The target is a bacterial cytidine deaminase.

Target sequence: MIERFEPLLEAARAVTGEFPLSPDGLSAGGVGAAILTAGGNVYTGICIDVSCGIGFCAEHAAIAEMLKHRETQIVAVVAVCEEGVLPPCGRCREFMMQIDRRNADAEVMVAEDTVVKLGSLLPFYWNG

Starting nanobody, numbered sequentially along the chain: EVQLVESGGGLVQAGGSLRLSCVASGITIGNRFVAWYRQPPGNERDWVATIQRGQTYYADSVKGRFTVSRDNAKNTLYLQMNSLEPEDTATYYCWDGANDIWGQGTLVTVSS

All structures and outcomes described here come from computation, and none has been measured at the bench.

The first design combines N31S and F33N in CDR1 with D100N in CDR3, and is predicted to destabilize the complex severely. The model cannot place it on the target with confidence. In the starting nanobody, F33 sits against target P7, L8, L36 and V42, and its backbone hydrogen-bonds to that of target G40. N31 only grazes the target's G40 and N41, as D100 does its R4. A polar asparagine facing the hydrophobic patch is the likeliest problem, though the mutations are not separated.

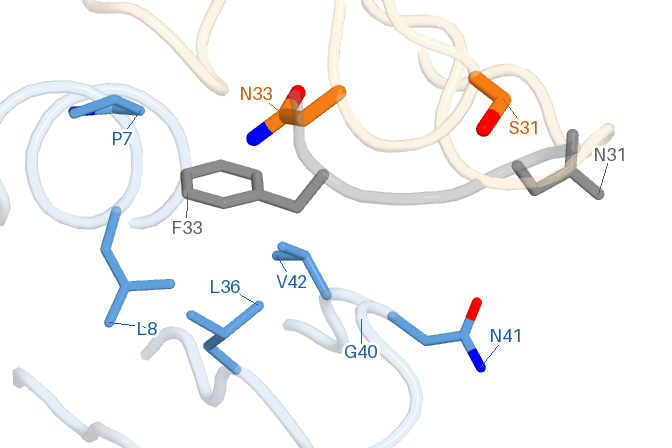
F33N and N31S beside target P7, L8, L36 and G40 to V42, with old side chains in gray, new ones in orange and target residues in blue. Each close-up shows one of several predicted models, with close polar atoms joined by dashes; only those that persist from model to model count as bonds in the text.

With R32Y, T50L and D100E, the design is far inferior to the start by the score. Originally, R32 in CDR1 hydrogen-bonds to the backbone of target G39 and leans on G40, while T50 in CDR2 rests on target P7. No reliable binding mode emerges to show whether replacing the arginine, enlarging residue 50 or lengthening the acid matters most.

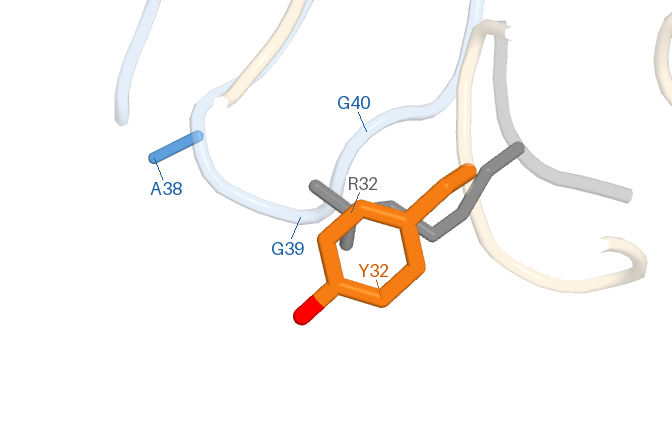
R32Y beside target A38, G39 and G40.

Pairing T50I with W95E in CDR3 is predicted to be strongly destabilizing, and leaves the nanobody's placement uncertain. W95 had lain against R4 on the target's N-terminal helix. Glutamate could in principle pair with that arginine, but it gives up the broad face of the indole, and isoleucine may crowd target P7.

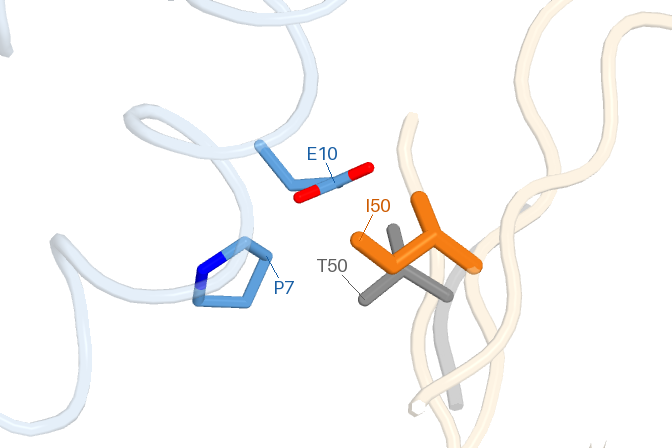
T50I with target P7 and E10.

R32Y together with the CDR3 mutations G97P and A98F also falls far below the start by the score. G97 had just reached target L36 and V75, and A98 had nestled against target A38. There is no trustworthy complex to inspect, but proline restricts the backbone and phenylalanine needs much more room than alanine, so either could disturb a close approach.

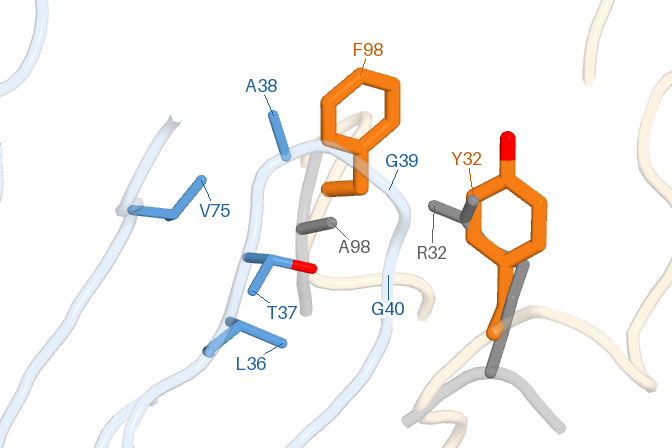
A98F and R32Y near target L36 to G40 and V75.

The combination of V34T in CDR1 and T50S is predicted to stabilize the complex. Residue 34 makes no lasting contact with the target as either valine or threonine. At position 50, serine keeps the hydroxyl but drops a methyl group, and the contact with target P7 becomes lighter. That may let the helix settle more comfortably, but the contacts do not really explain the gain. Both mutations are carried forward in what is now the best design so far.

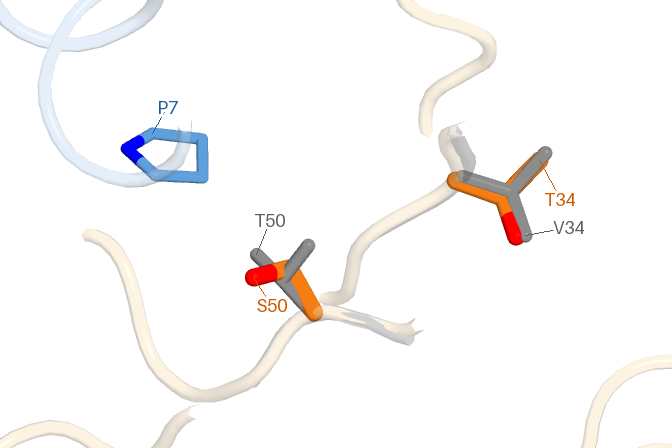
T50S and V34T, shown with target P7.

Adding F33S and the CDR2 mutation Y57S gives a design that is greatly inferior by the score, with no dependable docking. F33 had covered the hydrophobic patch, and Y57 had stretched along target E10, A11 and A14 on the helix. Two small polar side chains presumably cannot replace the surface those rings buried.

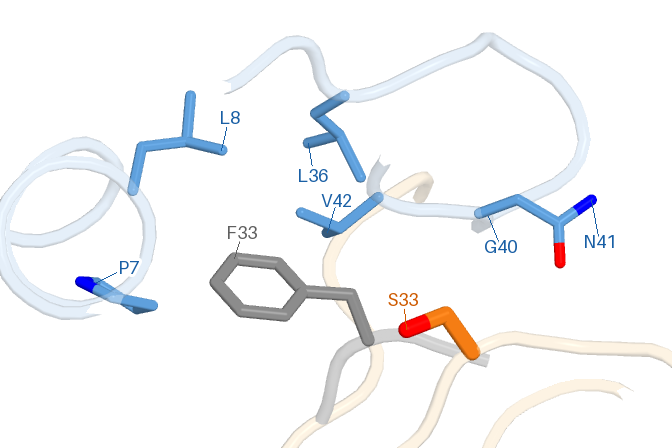
F33S facing target P7, L8, L36 and G40 to V42.

Q52Y in CDR2, with W95Y and G97F, is predicted to destabilize the complex greatly. In the best design so far, Q52 rests on target V42, W95 spans target R4 and P7, and G97 brushes target L36. The variant's position is unresolved, so I can only suspect that the rings at 52 and 97 are too bulky or that tyrosine covers the helix less well than tryptophan.

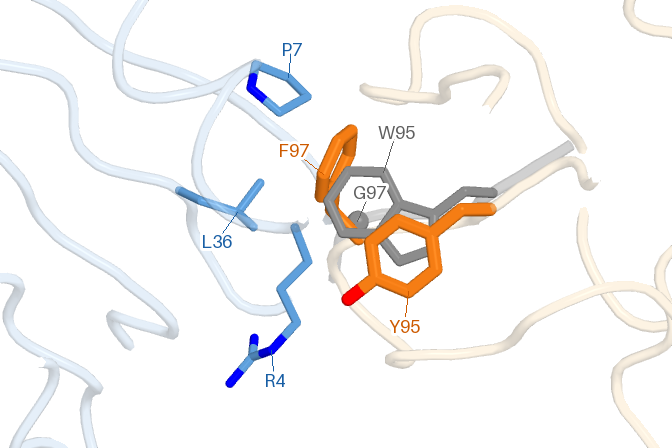
G97F and W95Y with target R4, P7 and L36.

G97L alone is far inferior by the score. Yet the leucine does pack against target L36, as A98 now does too, and Q52 gains contact with target N41 and a hydrogen bond to the V42 backbone. These added contacts do not account for the loss. Perhaps CDR3 needs the backbone freedom of glycine, or any side chain here pushes the loop out of its preferred position.

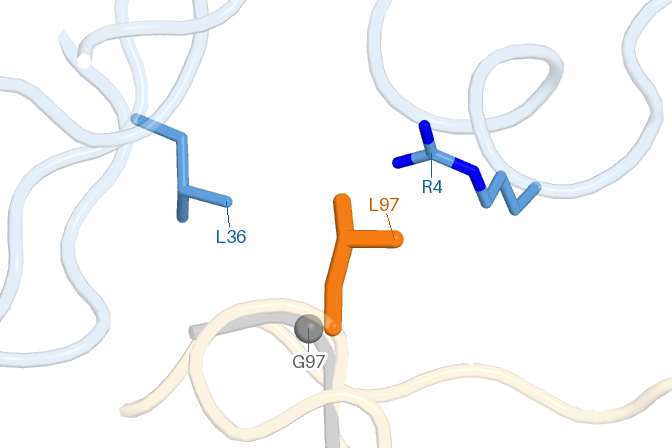
G97L near target L36 and R4.

On its own, R32Y is predicted to cause a large destabilization, and the model no longer settles on a binding mode. The original hydrogen bond from R32 to the backbone of target G39 seems worth keeping: a long, flexible arginine suits an exposed loop backbone in a way a rigid phenol may not. This mutation could have been enough to sink both earlier designs that contained it.

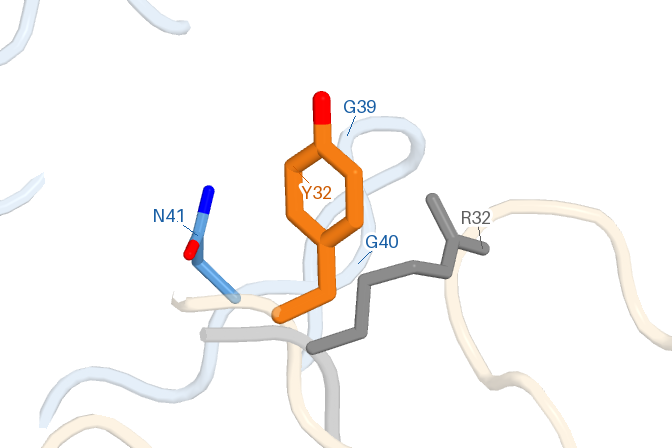
R32Y alongside target G39, G40 and N41.

The single mutation W95S leaves the design much inferior by the score. Serine reaches neither target R4 nor P7, and F33 loses touch with target L8. Elsewhere, binder K63 forms a salt bridge with target E10, and Q52 picks up target N41 and the V42 backbone, but these do not compensate. I infer that the indole lying over the arginine and proline is a major support of the interface.

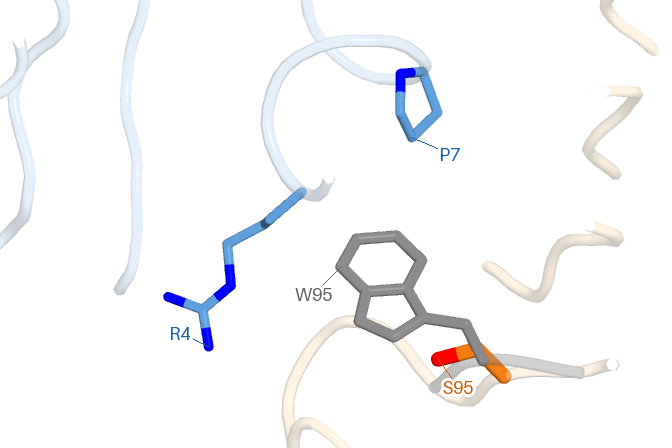
W95S opposite target R4 and P7.

A design carrying F33W, W95T and G97S is predicted to be far less stable in the complex. W33 keeps the backbone hydrogen bond to target G40 and still touches P7 and V42, but trades L8 and L36 for A11. T95 loses the helix, and S97 meets target G40. The same new Q52 and K63 contacts appear as with W95S, so they may signal a shifted nanobody more than a better fit.

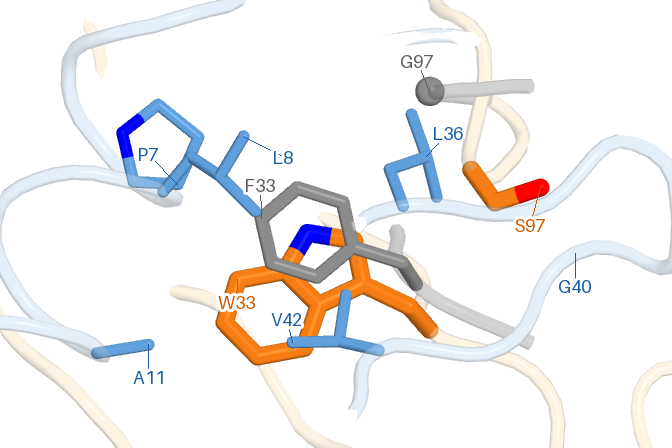
F33W and G97S among target P7, L8, A11, L36, G40 and V42.

Q52R, G97H and D100E together are heavily inferior by the score, and yield no credible pose. Arginine brings a long, charged side chain to where glutamine met the hydrophobic target V42, and D100E alters only a glancing contact with target R4. Given the leucine result, losing G97 is a plausible cause, though it is not isolated here.

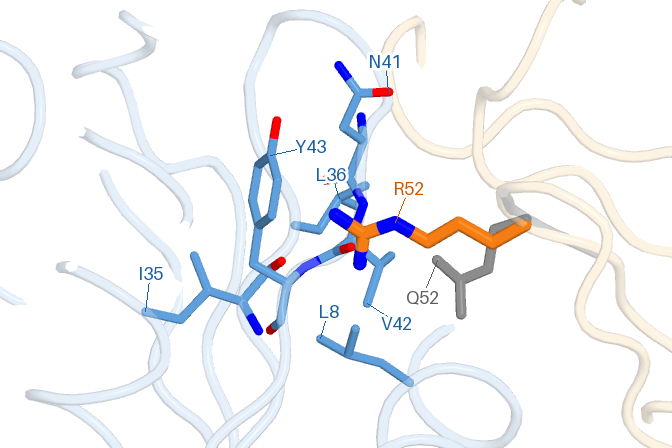
Q52R, with the variant laid onto the earlier design's pose, near target L8, I35, L36 and N41 to Y43.

For F33Y, the CDR2 mutation R53F and W95F, the prediction is a severe destabilization with no well-defined complex. The changes look conservative at 33 and 95, but one brings a hydroxyl to the hydrophobic patch and the other shrinks the ring over target R4 and P7. R53F also removes an arginine that, in the best design so far, touches target Y43 and forms a salt bridge with target E65.

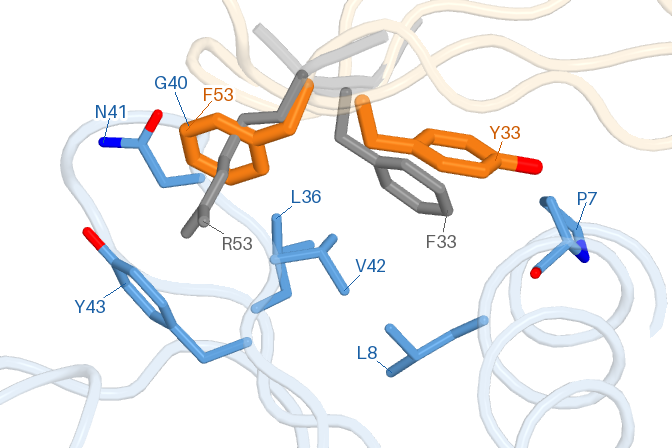
F33Y and R53F, with the variant laid onto the earlier design's pose, near target P7, L8, L36 and G40 to Y43.

F33L by itself is predicted to stabilize the complex, and is carried forward. Leucine keeps the packing against target P7, L36 and V42 and the backbone hydrogen bond to G40. It gives up target L8, while S50 now sits more firmly on P7. The patch evidently does not require an aromatic ring, and a somewhat smaller hydrophobic side chain may let the surfaces close more snugly.

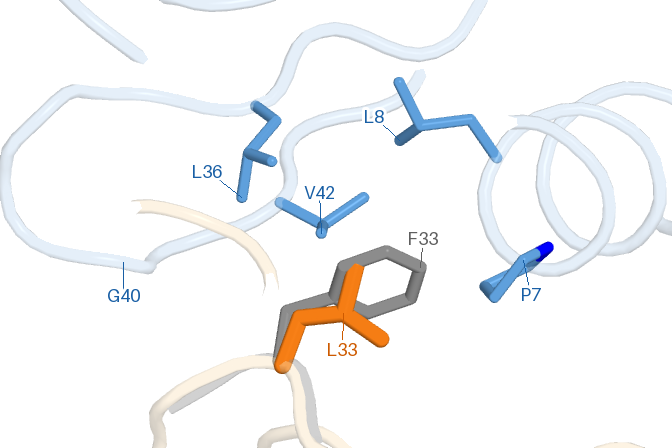
F33L against target P7, L8, L36, G40 and V42.

Y58G in CDR2 with D100Y is inferior to the best design so far by the score, though less drastically than the earlier losses. Y100 packs against target R4, which aspartate had only skimmed, and residue 58 has no persistent target contact before or after. The contacts therefore do not explain the decline. Glycine might loosen the strand that carries Y57, or the acid's charge might have been useful near R4.

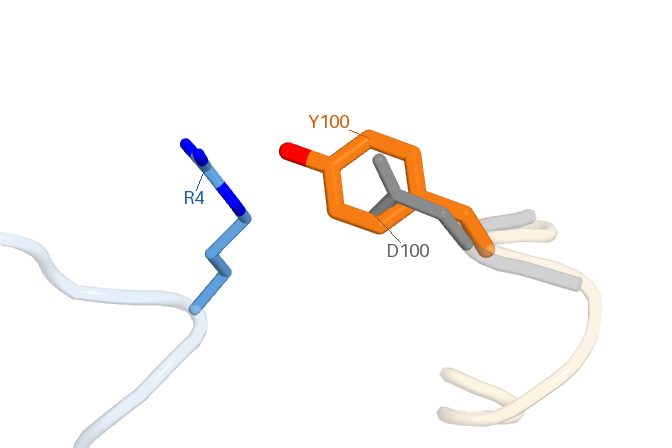
D100Y next to target R4.

Combining L33V, S50Y and Y57R is predicted to destabilize the complex sharply, and the docking becomes unreliable. All three positions had touched the target helix. Valine may be too short to bridge P7, L36 and V42 as leucine does, tyrosine adds bulk where serine met P7, and arginine removes the ring from E10, A11 and A14, even if it could pair with the glutamate.

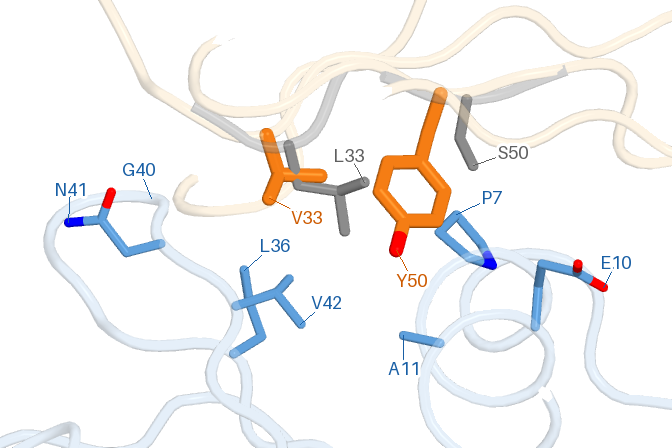
L33V and S50Y with target P7, E10, A11, L36 and G40 to V42.

The CDR2 mutations Q52H, R53G and Q55N make a design that is superior by the score, and all three are kept. Histidine rests on target V42 just as glutamine did. R53 no longer holds a steady target contact in the F33L background, and neither G53 nor either residue at 55 makes one. A compact ring on the valine or a more relaxed turn could help, but the contacts show no clear cause and no single mutation can be credited.

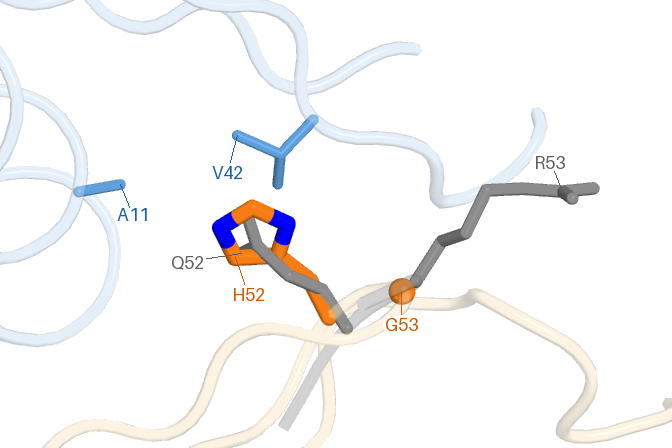
Q52H and R53G near target A11 and V42.

With S50Y, Y57H and W95D, a large destabilization of the complex is predicted. Y50 reaches target E10 as well as P7, but H57 only skims E10 and A14, where tyrosine had packed on E10 and A11. D95 loses target R4 and P7 despite its charge complementing the arginine. A new salt bridge from binder R45 to target E3 and a hydrogen bond from H52 to the target V42 backbone apparently cannot replace the lost aromatic packing.

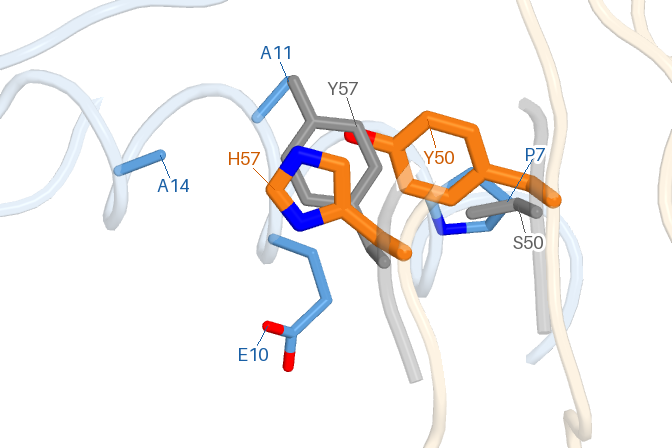
Y57H and S50Y along target P7, E10, A11 and A14.

L33Y, Y57G and A98P produce a design that is far inferior by the score and cannot be confidently positioned. Tyrosine again brings a hydroxyl to the hydrophobic patch, and glycine strips the side chain from target E10 and A11. Proline may distort CDR3 where A98 had lightly touched target L36, T37, A38, G40 and V75. Any of these could contribute.

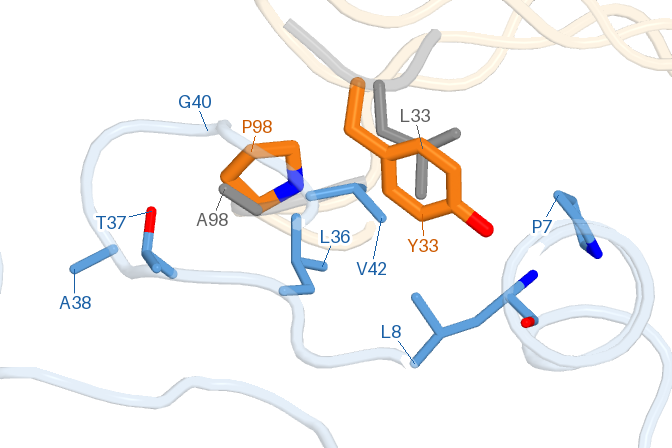
L33Y and A98P near target P7, L8, L36 to A38, G40 and V42.

The best design overall carries F33L, V34T, T50S, Q52H, R53G and Q55N. It is far superior to the start by the score, and its interface is predicted with confidence.

Final sequence: EVQLVESGGGLVQAGGSLRLSCVASGITIGNRLTAWYRQPPGNERDWVASIHGGNTYYADSVKGRFTVSRDNAKNTLYLQMNSLEPEDTATYYCWDGANDIWGQGTLVTVSS

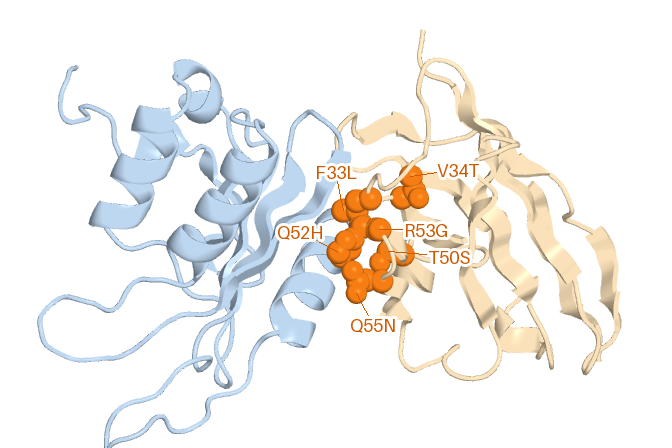
The whole final complex, with the target in pale blue, the binder in pale orange and the side chains that differ from the start as orange spheres.

The predictions favor a binder that covers the target's N-terminal helix and the neighboring strands with closely fitted, largely hydrophobic side chains. At binder position 33, leucine does best against target P7, L36 and V42, with phenylalanine workable and the backbone bonded to G40 in both. The helix is covered by aromatics: W95 on R4 and P7, Y57 on E10 and A11, and the unmutated framework residues Y37 and W47 along E3 to E10, both also hydrogen-bonding to E3. Arginine at 32 is favored for the target G39 backbone, and glycine at 97 beside target L36. The best design has a small serine at 50 against P7 and a histidine at 52 on V42, though each arrived with other mutations.

The predictions argue most directly against replacing R32 with tyrosine, shrinking W95 or putting a bulky side chain at 97. Polar or larger residues at 33, large ones at 50 and replacements for Y57 or A98 also fare badly, but only ever appear in combinations. Extra contacts and new salt bridges are a poor guide here, since they repeatedly turn up in designs predicted to be much less stable.